Researcher: The target is a 4-fold beta flower domain-containing protein from Bacteria division WOR-3: MTGDLPIYDKFGTAQYRLCDLVFYDYQGKPRGFLVGEAVYDIRGQHRGFYKSYVMRDRMGMVIGFAEGARIEGMTLPLVNIPSVPYRNLPAPEPPPDCNHKDCREGPPKWSMMPLGNMLVL

The starting minibinder is: MPSVEEVLAMSPAERRRIFRQRARYVARAAREGGASPEDAEIAYQYYLQMIDVVFEAGDEELFEEAFEELQ

This is the structural model for those sequences.
Amino acid sequence: MTGDLPIYDKFGTAQYRLCDLVFYDYQGKPRGFLVGEAVYDIRGQHRGFYKSYVMRDRMGMVIGFAEGARIEGMTLPLVNIPSVPYRNLPAPEPPPDCNHKDCREGPPKWSMMPLGNMLVL
Amino acid sequence: MPSVEEVLAMSPAERRRIFRQRARYVARAAREGGASPEDAEIAYQYYLQMIDVVFEAGDEELFEEAFEELQ
Repeated sequence: MTGDLPIYDKFGTAQYRLCDLVFYDYQGKPRGFLVGEAVYDIRGQHRGFYKSYVMRDRMGMVIGFAEGARIEGMTLPLVNIPSVPYRNLPAPEPPPDCNHKDCREGPPKWSMMPLGNMLVL
Repeated sequence: MPSVEEVLAMSPAERRRIFRQRARYVARAAREGGASPEDAEIAYQYYLQMIDVVFEAGDEELFEEAFEELQ
């Protein structure tokens, strides 16, 4: 199993796991897709970006991070190591309108949107 | 609500007023649609943050994305 990568919020709490270009929650439910650097929810709405271990909202503010992230001008919190094991429910294919978008890098500040709200329908 | 083209033709002060008015409307609509008061407040603060970023950047493409989000 490769690419099972916890995505942590600004408090260091894991909210999603990135696995094979799909963002899963901690109940194993698919919540979104990574298409290039673009993050889409399950309905195909663009929600932000992921690049170099950093998750950003649509305006480029930081909303989450994975281990290895470095962001100039920000101090990242200590993380709470998530529990294993888990199971993933089958993920649908991304909707056909989910195109690549280059990551927008905004100012080095946290999004007002909590990471846990980013991919919720 | 005016079109994105009409908003882009406005003065910066008028654009900011329209965007802030829209942010308040979208947050209120979320509450009326069943969002908790806390979630509605989060959305409002996110939209205010978005507006500040958009106005500091001055990027027309970013304005269009923010306008879409406030629909």

Modeller: Every structure and binding outcome here is a prediction, not a measurement.

Researcher: What does the binder mutation E69→W, in helix 4, do?

Modeller: It lowers predicted affinity, so the starting design remains the running best. E69 forms a salt bridge with target R58, which tryptophan cannot do. That loss may be the cause, but the variant cannot be placed reliably on the target.

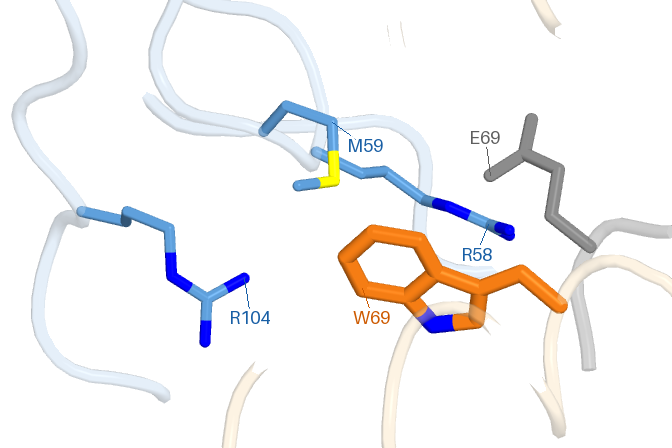
E69→W near target R58, M59 and R104, with the old side chain gray, the new one orange and target residues blue. The close-ups each come from a single predicted structure, whose polar contacts are dashed; the text counts only contacts that most of the models share.

Researcher: What about A43→L in helix 3?

Modeller: It outperforms the start in silico and is kept. Alanine has no consistent contact, whereas leucine reaches target L121, which binder D39 now also touches. Covering that hydrophobic side chain probably explains the gain.

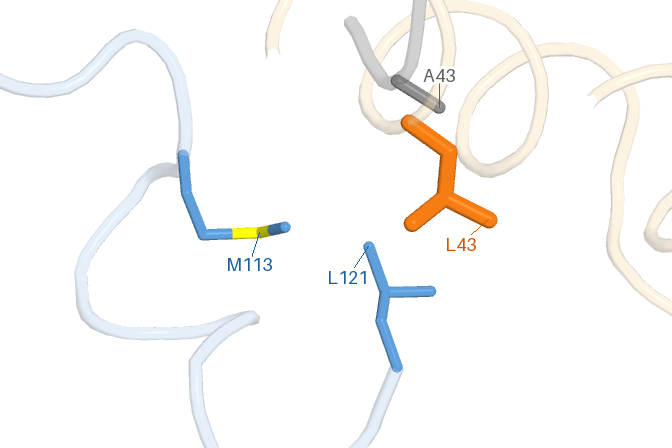
A43→L beside target M113 and L121.

Researcher: And Q45→R and Q49→E in helix 3, with L62→M in helix 4?

Modeller: This is expected to be a far weaker binder and is dropped. In the running best, Q45 lies against target M112, and L62 against target M59 and R104. Binder Q49 touches target M61, S111 and M112 and hydrogen-bonds to the backbone of W110 and M112. Glutamate lacks glutamine's hydrogen-bond donor, making Q49→E a suspect, though no dependable complex emerges to show it.

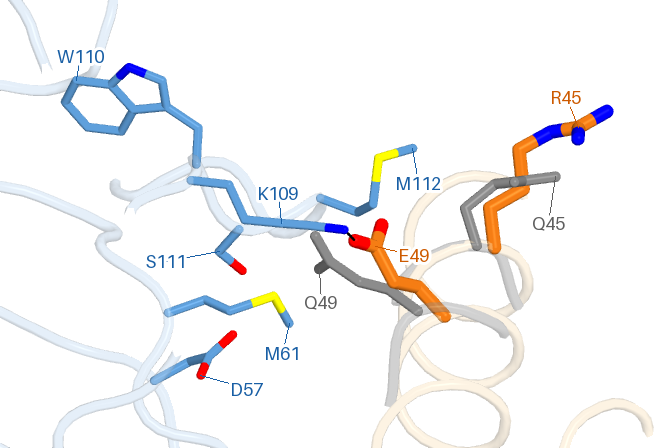
Q49→E and Q45→R near target M61, W110, S111 and M112.

Researcher: How do the loop mutations M1→G and A35→L fare with A40→V in helix 3?

Modeller: Predicted affinity is higher, and all three carry forward. Only L35 gains a contact, with target L121, while binder L43 loses its own there. The new hydrophobic pairing may help, but it isn't tested alone.

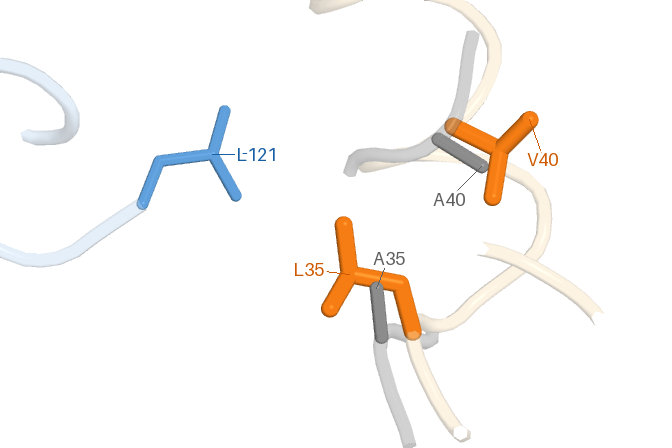
A35→L and A40→V with target L121.

Researcher: What happens with V26→A in helix 2, plus Q45→A, L62→I and E65→D?

Modeller: The set is predicted to be advantageous and becomes the running best. Position 26 stays off the interface. The others keep their target partners: A45 meets M112, I62 meets M59 and R104, and D65 retains the salt bridge to R104. Binder L43 regains target L121, but otherwise the contacts explain little.

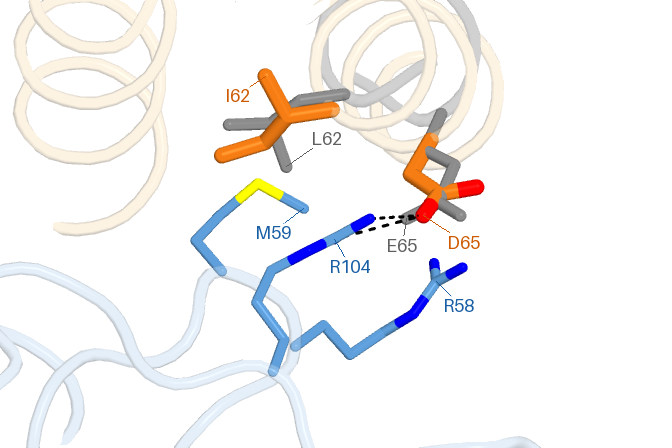
L62→I and E65→D near target R58, M59 and R104.

Researcher: Take I42→R in helix 3, with I62→L and D65→Q.

Modeller: That variant underperforms badly in silico and is discarded. Position 42 keeps target P114 but loses M113, and position 62 keeps target R104 but loses M59. Q65 touches target R58 and M59 and hydrogen-bonds to R104 and the R58 backbone, yet the salt bridge is gone. Binder D39 trades target L121 for a hydrogen bond to N117. The new polar contacts apparently cannot repay the losses.

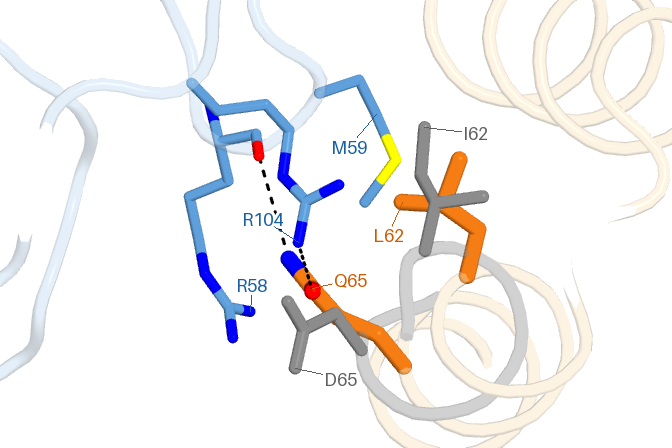
D65→Q and I62→L beside target R58, M59 and R104.

Researcher: What of S11→P in a loop, P12→L and R20→E in helix 2, and E64→R in helix 4?

Modeller: The result is expected to be a stronger binder, so all four stay. None of these positions consistently touches the target before or after, so the contacts don't explain the gain.

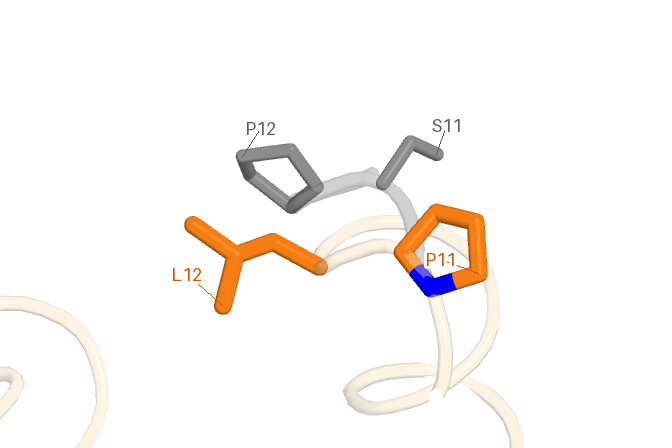
S11→P and P12→L, with no target residue close enough to draw.

Researcher: And E69→D alone?

Modeller: It is predicted to be tolerated, with no clear gain, so E69 stays. Aspartate preserves the salt bridge with target R58 and rests against it, while binder D65 adds a backbone hydrogen bond to R58. Set beside the tryptophan trial, this suggests charge matters more than length here.

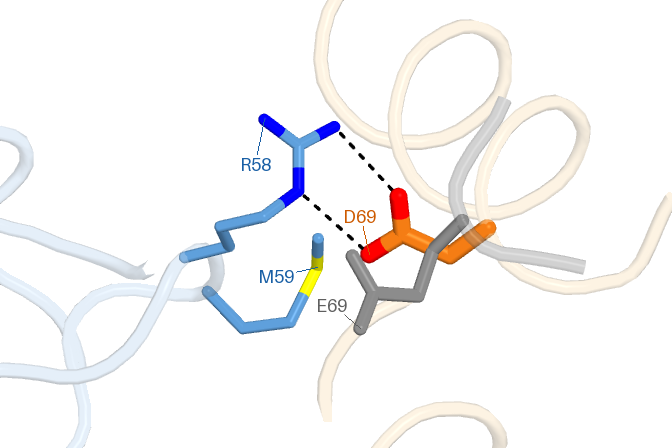
E69→D with target R58 and M59.

Researcher: Suppose E38→R and V53→I in helix 3 accompany I62→L and D65→Q.

Modeller: Predicted affinity is lower, and the running best stands. Position 38 remains out of contact. Like their predecessors, I53 meets target M61 and P107, and L62 meets target M59 and R104. Q65 gives up the salt bridge to target R104 for contacts with R58 and M59, and binder E68 loses a salt bridge to R58. Lost charge pairing is a plausible cause.

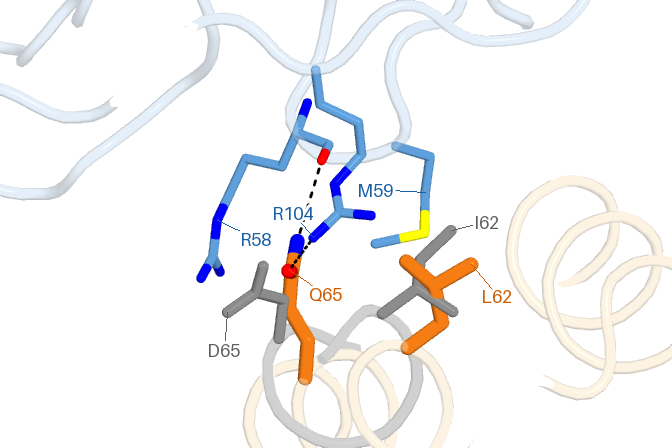
D65→Q and I62→L near target R58, M59 and R104.

Researcher: How about Y46→F, M50→Y and V53→L in helix 3, with E68→K in helix 4?

Modeller: Together they are predicted to be severely damaging, and none is kept. Beforehand, Y46 sits against target D57 and M113, M50 against target M59, and V53 against target M61 and P107, while E68 pairs with target R58. Afterwards the binder's placement is uncertain. Crowding at position 50 or repulsion between lysine and R58 could contribute.

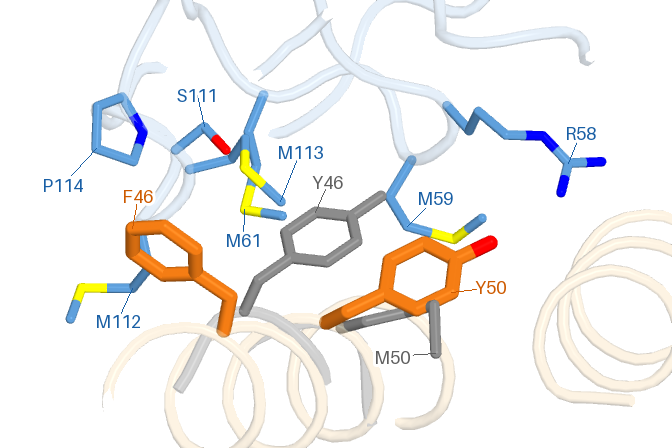
Y46→F and M50→Y, laid onto the earlier design's pose, near target M59, M61 and M113.

Researcher: What comes of L35→I, I42→P, V54→L and D65→S?

Modeller: Predicted affinity is far lower, so these are dropped. Positions 35 and 42 still touch target L121 and P114 respectively, and position 54 in helix 3 still only grazes target M59. S65 loses the salt bridge to target R104, leaving faint contacts. That may hurt, as may a proline straining helix 3.

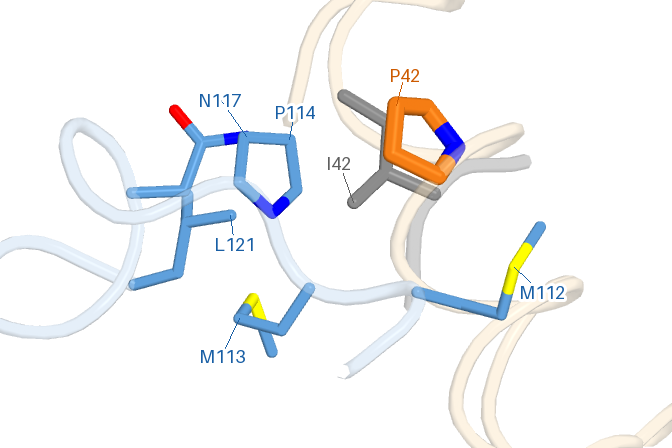
I42→P near target M113, P114 and L121.

Researcher: And I42→M and Y46→F, with A66→D in helix 4?

Modeller: This trial greatly underperforms the running best in silico and is set aside. M42 adds target M113 and N117 to its P114 contact, and F46 keeps tyrosine's partners. However, D66 puts a charge where alanine touched hydrophobic target M59, which may be costly. Binder D65 and E68 also lose their salt bridges, and binder D39 loses target L121.

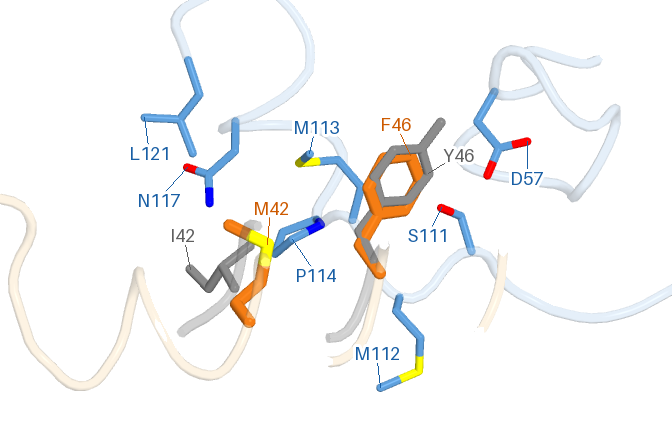
I42→M and Y46→F with target D57, M113, P114 and N117.

Researcher: What do L35→R, V53→W and the loop mutation D59→G do?

Modeller: They raise predicted affinity and give a new running best. W53 keeps valine's contacts with target M61 and P107 and adds G106, perhaps because its broad ring covers more of that loop. R35 still lies against target L121, which binder I42 now also reaches. Position 59 of the binder makes no contact either way. No one mutation can take the credit.

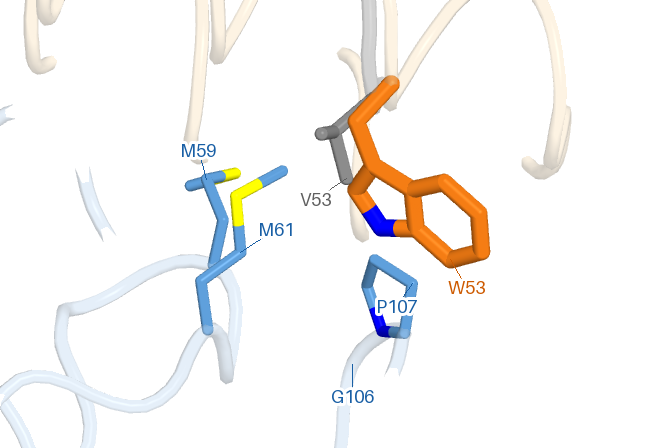
V53→W beside target M61, G106 and P107.

Researcher: Consider R35→W, L43→R, A66→I and E69→Y.

Modeller: A much weaker binder is expected, so nothing carries forward. In the running best, R35 and L43 touch target L121, A66 brushes target M59, and E69 pairs with target R58. The variant has no trustworthy docked arrangement, but charging hydrophobic position 43 and removing the acid at 69 are plausible costs.

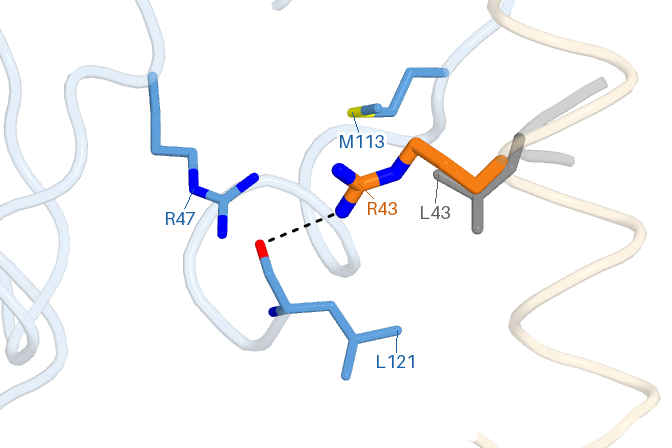
L43→R near target R47, M113 and L121.

Researcher: What about E68→Q by itself?

Modeller: Predicted affinity is about unchanged, and E68 stays. In this design the glutamate only skims target R58, as does glutamine, so its charge seems dispensable.

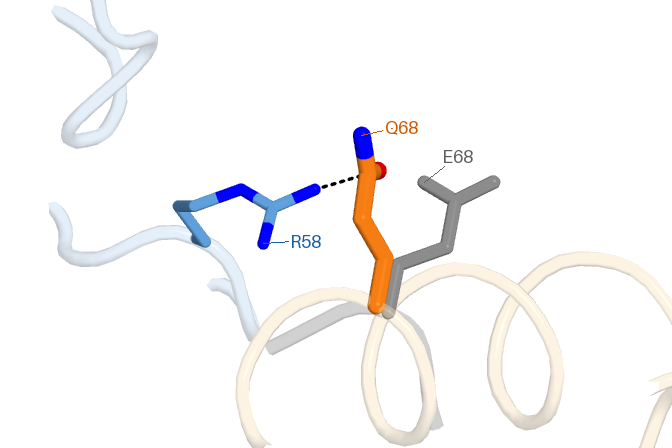
E68→Q with target R58.

Researcher: How do A26→V, R35→G and I42→R fare?

Modeller: They are predicted to be very damaging and are not kept. Position 26 still contacts nothing on the target. G35 loses target L121, and R42 retains target P114 but loses M113 and L121. Binder D39 and L43 also leave L121, and binder A45 leaves target M112. Uncovering this hydrophobic patch is the likely problem.

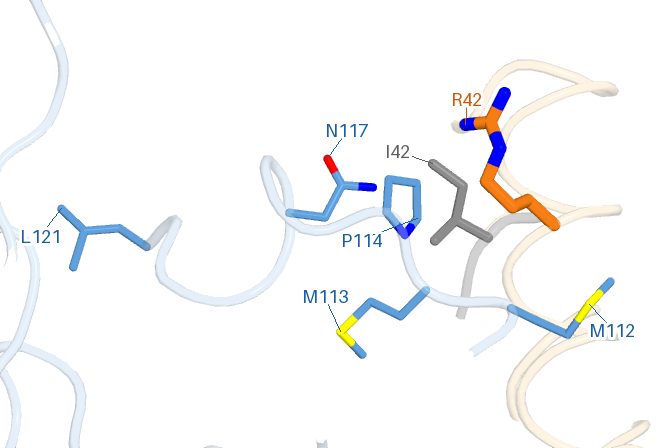
I42→R near target M112, M113, P114 and L121.

Researcher: And R35→A, L43→V and I62→P?

Modeller: That design underperforms by a wide margin in silico, leaving the running best unchanged. A35 and binder I42 lose target L121, and the shorter V43 scarcely reaches it. P62 loses target M59 and only grazes R104. Reduced hydrophobic contact and a disturbed helix 4 may both matter.

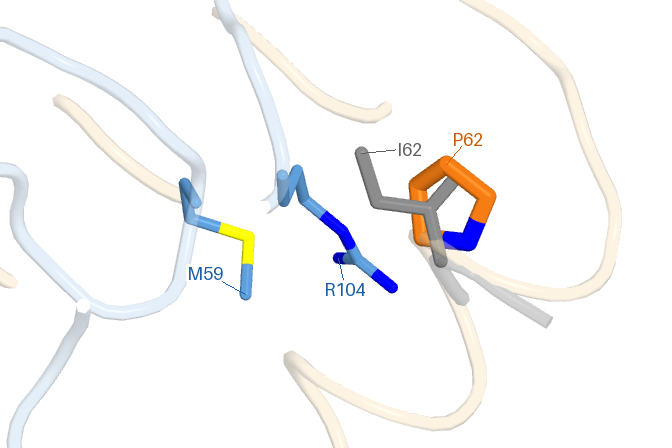
I62→P beside target M59 and R104.

Researcher: Which design is best overall?

Modeller: The one from the trial with L35→R, V53→W and D59→G. Its interface is confidently modelled, and its predicted affinity is far higher than the start's: GPSVEEVLAMPLAERRRIFEQRARYAARAAREGGRSPEDVEILYAYYLQMIDWVFEAGGEEIFRDAFEELQ

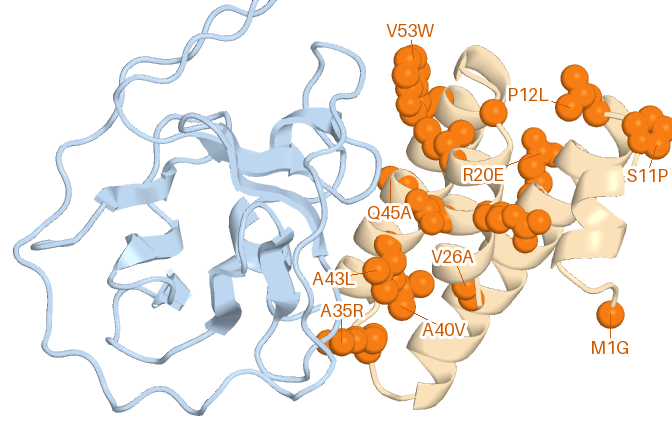
The final complex, with the target pale blue, the binder pale orange and side chains that differ from the start as orange spheres.

Researcher: What does this target want from a binder?

Modeller: The predictions favor a largely hydrophobic helix 3 face against the target's loops. Binder I42 and L43, helped by R35 and D39, gather around target L121, with I42 also covering M113 and P114. Small A45 suffices at target M112, aromatic Y46 meets target D57 and M113, M50 meets target M59, and broad W53 spans target M61, G106 and P107. Among these, Q49 supplies an amide for hydrogen bonds to the target backbone. On helix 4, the predictions favor hydrophobic I62 against target M59, and acids at 65 and 69 for target R104 and R58.

They disfavor designs that remove those acids, put arginine at 42 or 43, shrink residue 35, add an acid at 49 or 66, or place proline in either contacting helix. Most of these warnings come from combined mutations, so each one's share remains uncertain.